Researcher: One residue stands out on this target, a DUF4248 domain-containing protein from Bacteroides: an arginine near the start of a helix, just after a histidine-rich loop. Much of the heavy chain's third loop gathers around it. What are we working from?

Modeller: From two sequences, each chain numbered sequentially from its first residue. No bench test stands behind any of this: the structures, and every effect on binding, are a model's predictions.

The target sequence: MITTTEEPAFLIRSYGKGELAALYLPHLHPRSALASFNDWIGRFPGLGTALQQAGLAANARRYTPAQVKLIVGALGEP
The starting antibody, heavy and light variable domains: VH: QVQLVQSGAEVKKPGASVKVSCKASGYDFDDDYFHWVRQAPGQGLEWMGEIFFEDGTTNYNEKFKSRVTMTRDTSTSTVYMELSSLRSEDTAVYYCARDPLTTNSVLWGQGTTVTVSS VL: DIQMTQSPSSLSASVGDRVTITCRASQGIDSFLAWYQQKPGKAPKLLIYSASSLETGVPSRFSGSGSGTDFTFTISSLQPEDIATYYCQQRYGIVLTFGQGTKLEIK

In silico complex, binder last:
């Protein structure tokens, strides 16, 4: 069981792509946050390929928990 | 083809409310923001707020926050903007605009003229 | 809120002229800026997104540049059908804002 010290921890679960992007970039409008987030993922070596191998379709609207774990492992927690 | 069709022109007295509808036709709108933008006669564009179609989450311009309510009806693919306590300076054309999360295109409705006069 | 200041407020130019409109943001907005064209009695039309990307179907005489706080919109050779009011819009913040507009007329 993970306990917090008054601040909720980031949970590994399924997220909408915009939902996750907004956690990383909460000061941006979510549409703009997603644009930046996609750019970060695309620039990080090997991450795009790893996501595809974990089942991310080109037109997917959500990440699975496994895909979220890959993203957090590469980019750090939001 | 996706189209946004807005409800017809309205004439209102000060203190009344107006509810403008914007019906989207075509494809799935779950990942779409719908914006409301108004334009008083001879004036520029003013962003009033937005609603996310999937979950109904809203963000309002602080100027309107106390008087505006945006809603959507998923069964009819329609978004609504209601502005209460109308004043003469609320006379404007009110536009809805569809802003998909995953694309860069923005589609606009034809506009709804709201006239507030005594 | 992020304020957007356009210059000039109005502009007269001849067919064939190069037209430049500027937009300044009150804080950094990266490249999250759009340019809209609005003709009288019509809804706005998106021309440029992400500061410099041309929307599909928009003629190549339209262009945009800039990042941070200072942005430029250019019509390389003005055509009669380009008579309109042009607006910048920041799409950076949770609250979106437009510039006040630039009315473009033919001499």
């Amino acid at each position: 069981m993970i306990t917090t010290t008054e601040e909720p921890a980031f949970l590994i679960r399924s997220y909408g792509k915009g939902e996750l992007a907004a956690l990383y970039l909460p000061h941006l409008h979510p549409r703009s946050a997603l644009a930046s987030f996609n750019d970060w993922i695309g620039r990080f070596p090997g991450l795009g390929t790893a996501l595809q191998q974990a089942g991310l379709a080109a037109n997917a609207r959500r990440y699975t928990p496994a895909q979220v774990k890959l993203i957090v492992g590469a980019l750090g927690e939001p | 083809q996706v189209q946004l069709v807005q409800s017809g022109a309205e004439v209102k007295k000060p203190g009344a409310s107006v509810k403008v509808s914007c019906k989207a036709s075509g494809y799935d709108f779950d990942d779409d923001y719908f914006h409301w933008v108004r334009q008083a006669p001879g004036q520029g564009l003013e962003w009033m707020g937005e609603i996310f179609f999937e979950d109904g989450t809203t963000n309002y311009n602080e100027k309107f926050k106390s008087r505006v309510t945006m809603t959507r009806d998923t069964s009819t693919s329609t978004v609504y903007m209601e502005l209460s306590s109308l004043r003469s300076e609320d006379t404007a054309v009110y536009y809805c605009a569809r802003d998909p999360l995953t694309t860069n295109s923005v589609l606009w409705g034809q506009g709804t003229t709201v006239t507030v006069s005594s | 809120d992020i304020q957007m200041t356009q210059s000039p407020s109005s502009l007269s130019a001849s067919v064939g002229d190069r037209v430049t409109i500027t937009c300044r943001a009150s804080q950094g907005i990266d490249s999250f800026l759009a340019w809209y064209q609005q003709k009288p009695g019509k809804a706005p039309k998106l021309l440029i997104y992400s500061a410099s990307s041309l929307e599909t179907g928009v003629p190549s005489r339209f262009s945009g540049s800039g990042s941070g706080t200072d942005f430029t919109f250019t019509i390389s050779s003005l055509q009669p059908e380009d008579i309109a009011t042009y607006y910048c819009q920041q799409r950076y913040g949770i609250v979106l804002t437009f510039g006040q507009g630039t009315k473009l007329e033919i001499k």

That arginine is target Arg31. Heavy Asp99 forms a salt bridge with it, and the light chain covers the neighbouring loop, target His27 to His29. The starting antibody is the first baseline.

Researcher: Begin with light Gly93, in CDR-L3, which only grazes target His27 and His29. Should the G93S mutant be considered a predicted downgrade from the baseline?

Modeller: No, it is essentially a lateral move in the predictions, so the baseline stays. Ser93 grazes the same two histidines, while light Tyr92 loses its H-bond to target His27. The added hydroxyl is small and finds no firm partner, which probably explains the flat result.

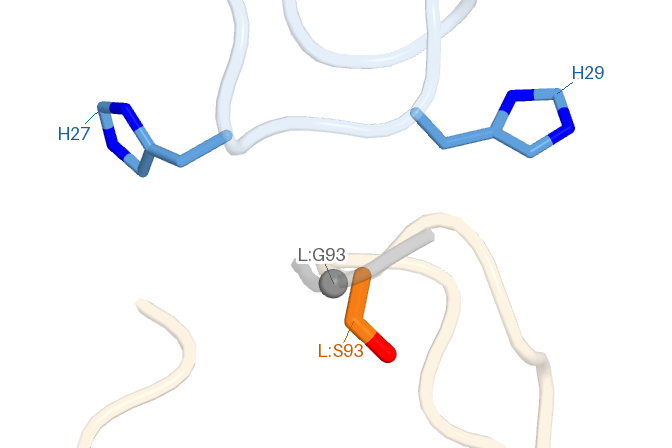
Light G93S, with the old side chain in gray, the new one in orange and target His27 and His29 in blue. The close-ups each come from a single predicted structure, whose polar contacts are dashed; some don't hold up in repeat predictions, and the text doesn't count them.

Researcher: Next door, light Ile94 lies near target Pro26 through Pro30 without settling on any of them. Does the replacement I94H weaken predicted binding?

Modeller: No, it is predicted to strengthen it, and I94H enters the baseline. His94 packs on target Leu28, and its side chain H-bonds to the backbone of target Pro26 and Leu28. The light Tyr92 bond to His27 is lost here too. The likely reason is polarity: histidine can bond to exposed backbone, and isoleucine's side chain cannot.

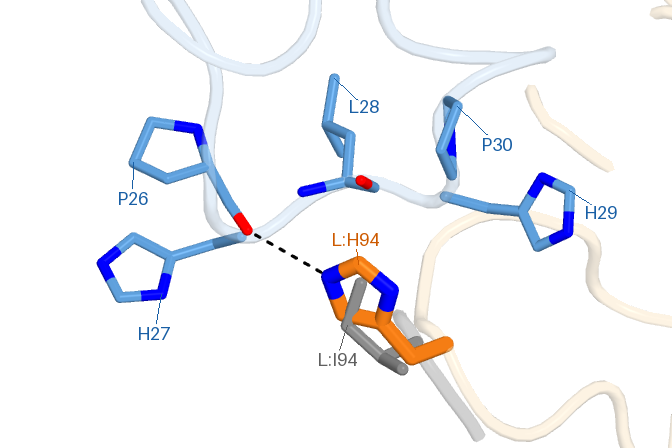
Light I94H beside target Pro26, His27, Leu28, His29 and Pro30.

Researcher: Light Tyr92 now packs on target Leu28 and shares a backbone-to-backbone H-bond with target His29. What does Y92R do to predicted binding?

Modeller: It weakens it, so Tyr92 stays. Arg92 keeps both contacts, and heavy Leu101 trades packing on target Leu34 for packing on Pro30. The contact list barely registers the loss; perhaps a charged side chain simply suits Leu28 less well than an aromatic ring.

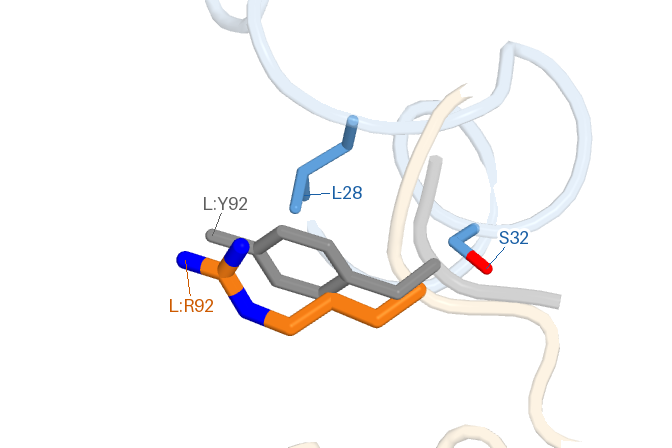
Light Y92R, with target Leu28 and Ser32.

Researcher: Light Phe32, in CDR-L1, packs on target Leu28 and Ser32. Tell me plainly whether F32G is predicted to help or harm binding.

Modeller: It harms it, by a wide margin, and Phe32 stays. The model can't place this mutant reliably, so there are no new contacts to read. Glycine has no side chain to replace the ring's packing, which is the probable cause.

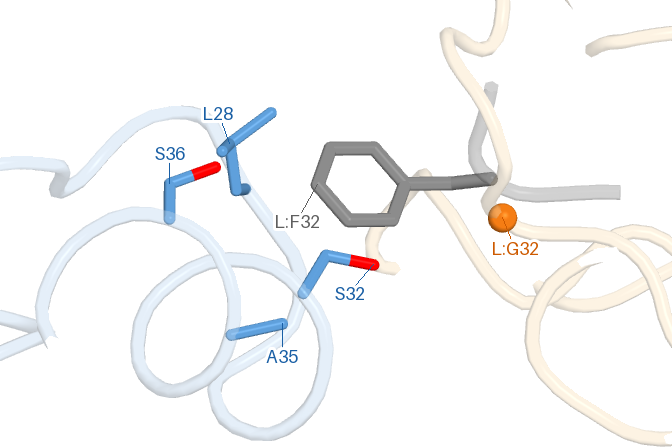
Light F32G, with target Leu28, Ser32, Ala35 and Ser36.

Researcher: Now three replacements together. Heavy Y27F and D30V are in CDR-H1, where Tyr27 has no steady target contact and Asp30 only brushes target Arg61. Light R91V is in CDR-L3, where Arg91 bonds to target Ser32 through its backbone but holds its positive charge close to Arg31. Judge the triple mutant: does predicted binding drop?

Modeller: No, it climbs, and all three join the baseline. Val30 packs on target Arg61 and Arg62. Val91 packs on Arg31 and keeps the backbone bond to Ser32. Phe27 still has no steady contact. Heavy Asp31 gives up its salt bridge with Arg61, and its side chain H-bonds to the backbone of target Lys17 instead. Heavy Tyr33 no longer packs on His29. Removing the like charge beside Arg31 may help, but nothing here separates the three.

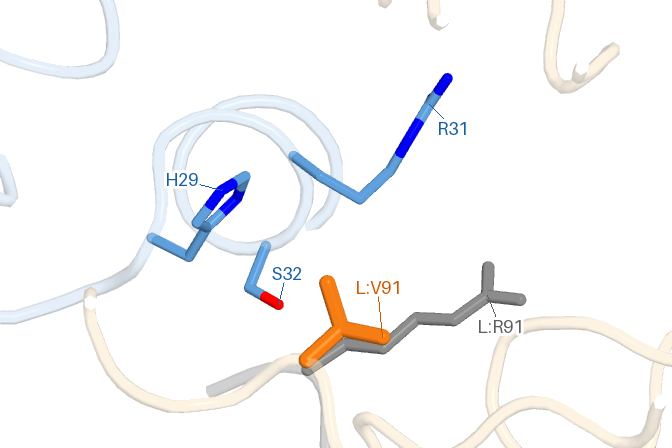
Light R91V, one of three simultaneous replacements, with target His29, Arg31 and Ser32.

Researcher: Light Leu96, also in CDR-L3, packs on target His29. Would L96I be a predicted gain or a loss?

Modeller: Neither one, and Leu96 stays. Ile96 packs on His29 just as leucine does, though light His94 loses its bond to the Leu28 backbone. The two side chains are similar in size and equally greasy, which fits a tie.

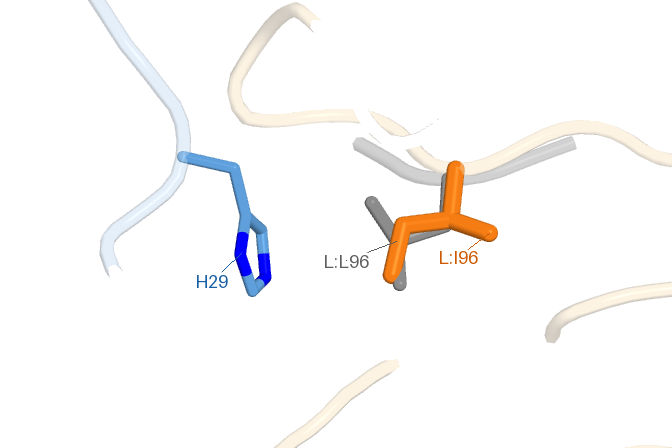
Light L96I against target His29.

Researcher: Heavy Glu50, in CDR-H2, H-bonds to target His29 and packs on it. Is the E50R mutant a predicted downgrade from the baseline?

Modeller: Yes, a downgrade, so Glu50 stays. Arg50 still H-bonds to His29 but packs on target Pro30 instead. Elsewhere, heavy Thr102 comes off target Lys17, light Val91 comes off Arg31, and His94 loses its Leu28 bond. One plausible reason is charge: a positive side chain replaces a negative one beside a site rich in arginine.

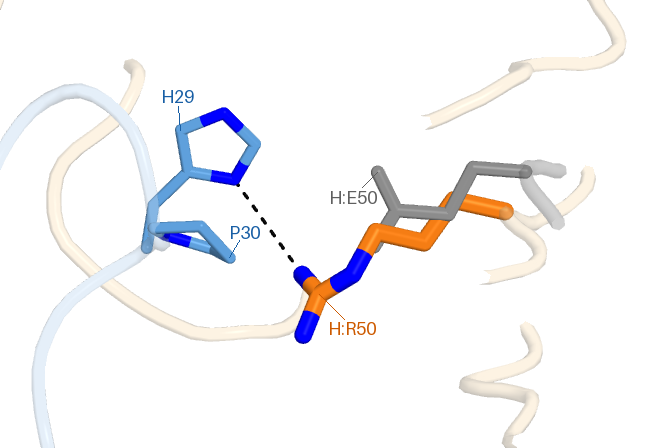
Heavy E50R, with target His29 and Pro30.

Researcher: Heavy Leu101, in CDR-H3, packs on target Pro30 and Arg31 and H-bonds to Arg31 through its backbone. Does L101F weaken predicted binding?

Modeller: Yes, severely, and Leu101 stays. Phe101 reaches target Gly18 as well as Pro30 and Arg31, but its backbone bond to Arg31 is gone. So are the heavy Asp28 backbone bond to Arg61, Thr102's packing on Lys17 and His94's bond to Leu28. The ring is probably too bulky for this spot, so extra contact comes at the neighbours' expense.

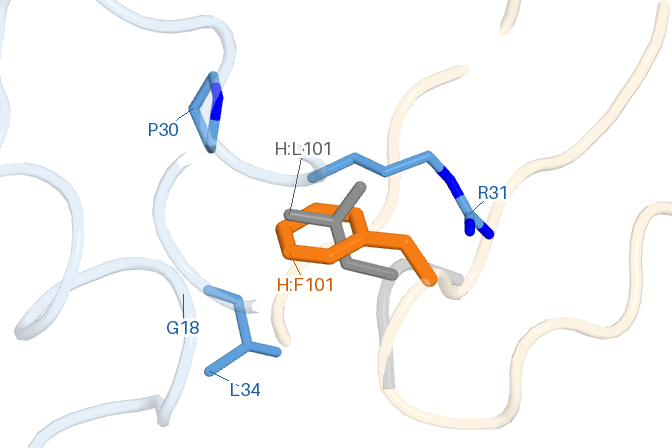
Heavy L101F, with target Gly18, Pro30, Arg31 and Leu34.

Researcher: Heavy Phe52, in CDR-H2, has no steady contact with the target. What does F52K do to predicted binding?

Modeller: It strengthens it, and F52K joins the baseline. Lys52 makes no steady contact either. Heavy Pro100 gains a backbone H-bond to target Arg61, while Thr102 stops packing on that residue. Those small shifts don't account for the gain, so the cause stays open.

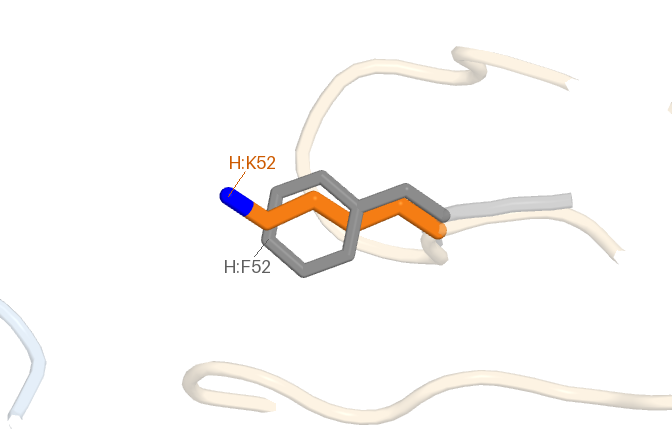
Heavy F52K, where no target residue lies close enough to be drawn.

Researcher: Heavy Val106, near the end of CDR-H3, also lacks a steady target contact. Tell me plainly whether V106L is predicted to help or harm binding.

Modeller: Neither, really, so Val106 stays. Leu106 just reaches target Arg31, while Leu101 loses its backbone bond to Arg31 and Thr102 its H-bond to Arg61. One more greasy carbon at the edge seems to bring little.

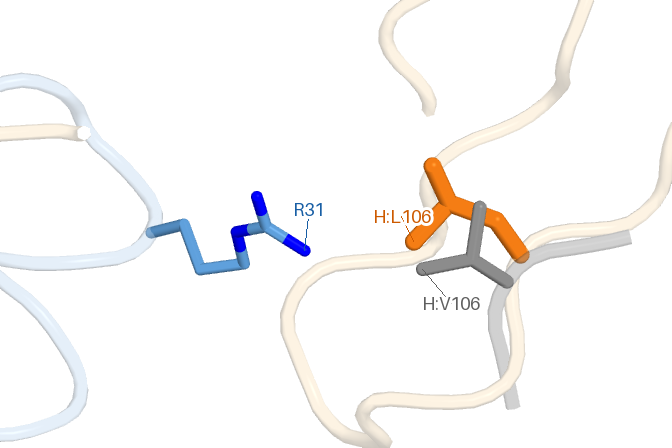
Heavy V106L near target Arg31.

Researcher: Back to heavy Asp99 and its salt bridge with target Arg31. Judge the D99K mutant: does predicted binding drop?

Modeller: Yes, it drops steeply, and Asp99 stays. Lys99 has no steady target contact, and the whole predicted pose shifts. Val30 comes off Arg62, and Asp31 loses its packing on target Gly16 and its bond to the Lys17 backbone. The natural inference is charge: lysine and arginine repel where aspartate and arginine attract.

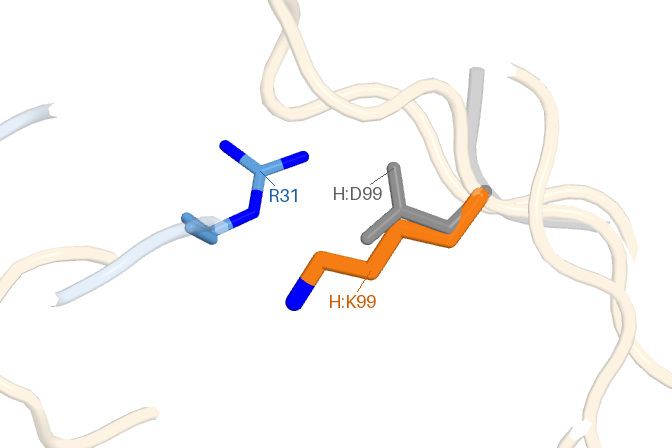
Heavy D99K, with the old binder laid onto the new pose and target Arg31 shown.

Researcher: Another triple: heavy E54G, heavy N104D and light L96F. Glu54 just touches target Arg62, Asn104 H-bonds to Arg31, and Leu96 packs on His29. Would the set be a predicted gain or a loss?

Modeller: Neither one, and none of the three is kept. Gly54 and Asp104 have no steady contact, while Phe96 still packs on His29. Asp31 gains a salt bridge with Arg62 but sits near the like charge of target Glu19, and Val30 loses its contacts with Arg61 and Arg62. Gains and losses may cancel, but the replacements can't be judged singly.

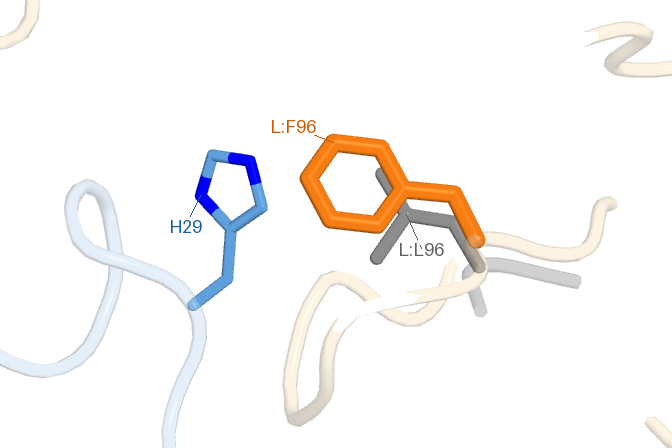
Light L96F, one of three simultaneous replacements, against target His29.

Researcher: Return to light Tyr92, packed on target Leu28 and backbone-bonded to His29. Is the Y92F mutant a predicted downgrade?

Modeller: No, another lateral move, and Tyr92 stays. Phe92 keeps both contacts. It differs only by the missing hydroxyl, which therefore seems to matter little, whereas the ring is common to both.

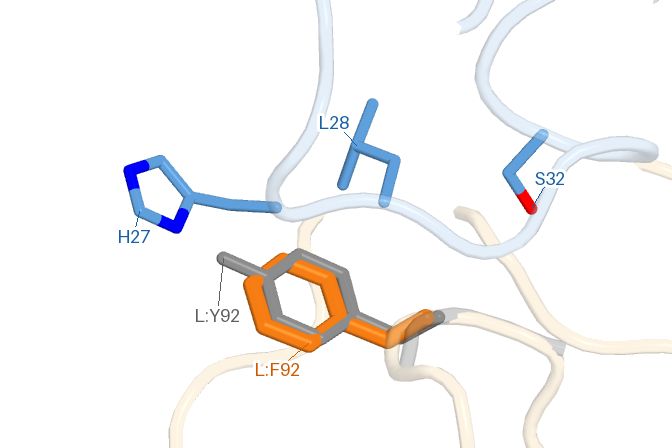
Light Y92F, with target His27, Leu28 and Ser32.

Researcher: Heavy Asp31 now packs on target Gly16 and Gly18, and its side chain H-bonds to the backbone of Lys17, Gly18 and Glu19. Does D31S weaken predicted binding?

Modeller: Yes, it does, so Asp31 stays. Ser31 only skims target Arg61, and the bonds to that backbone stretch vanish. Val30 also comes off Arg61 and Arg62, though Thr102 now packs on Arg61. Serine is shorter and uncharged, so it probably can't replace aspartate here.

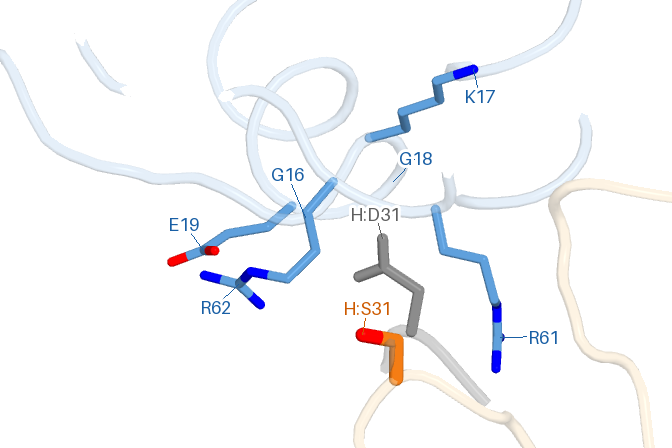
Heavy D31S, with target Gly16, Lys17, Gly18, Glu19, Arg61 and Arg62.

Researcher: One more triple: heavy Y33E, heavy L101I and light G93R. Tyr33 packs on target Pro30, Leu101 packs on Pro30 and Arg31 with its backbone bond to Arg31, and Gly93 grazes His27 and His29. What does the set do to predicted binding?

Modeller: It weakens it greatly, and the baseline stands. Glu33 still packs on Pro30, Ile101 packs on Pro30, Arg31 and Leu34 but loses the backbone bond, and Arg93 only grazes the histidines. Heavy Glu54 even gains a salt bridge with Arg62. The contacts don't explain so large a fall, and the blame can't be divided.

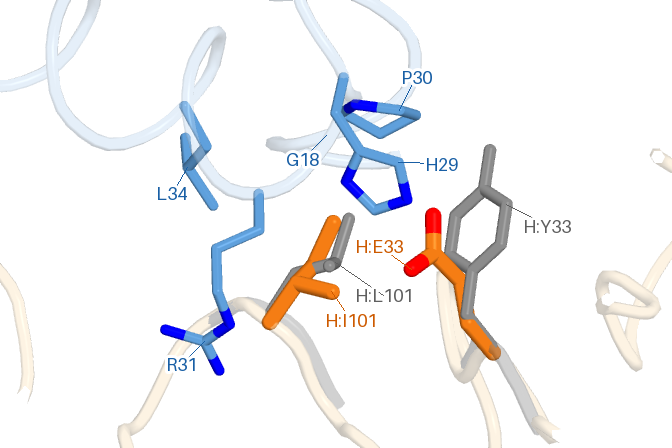
Heavy Y33E and L101I, two of three simultaneous replacements, with target Gly18, His29, Pro30, Arg31 and Leu34.

Researcher: So which design comes out on top?

Modeller: The baseline carrying light I94H and R91V with heavy Y27F, D30V and F52K. It is predicted to bind far better than the starting antibody.

The best design, heavy and light variable domains: VH: QVQLVQSGAEVKKPGASVKVSCKASGFDFVDDYFHWVRQAPGQGLEWMGEIKFEDGTTNYNEKFKSRVTMTRDTSTSTVYMELSSLRSEDTAVYYCARDPLTTNSVLWGQGTTVTVSS VL: DIQMTQSPSSLSASVGDRVTITCRASQGIDSFLAWYQQKPGKAPKLLIYSASSLETGVPSRFSGSGSGTDFTFTISSLQPEDIATYYCQQVYGHVLTFGQGTKLEIK

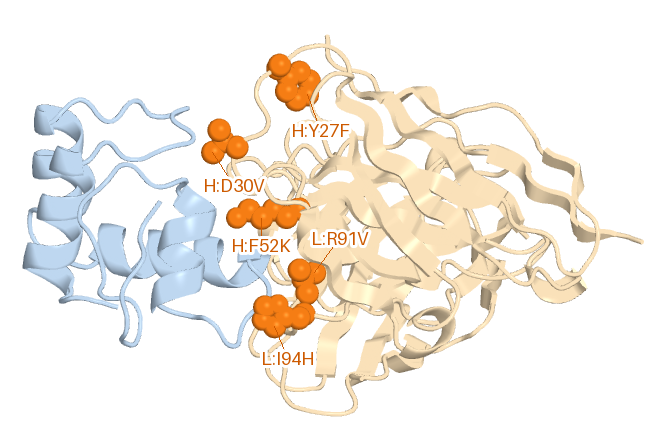
The whole complex, target in pale blue and binder in pale orange, with the side chains that differ from the start as orange spheres.

Researcher: What does this target want from a binder?

Modeller: The predictions favor a negative side chain at heavy 99 to pair with target Arg31, and aspartate at heavy 31 to hold the backbone from Lys17 to Glu19. At heavy 50, glutamate is preferred to arginine. Heavy 101 suits leucine and not phenylalanine; isoleucine there was tried only within a losing set.

On the light chain, keep the aromatic ring at 32, and one at 92, where the hydroxyl is dispensable. Histidine at 94 suits the exposed backbone of the Pro26 to Leu28 loop. Position 96 needs something greasy against His29, and leucine or isoleucine serves equally well.

Valine at heavy 30 and light 91 looks favorable beside the target's arginines, but that rests on a joint change with Y27F. Lysine at heavy 52 is favored for no visible reason. Above all, avoid placing positive charge against Arg31, and avoid trimming the side chains that carry the interface.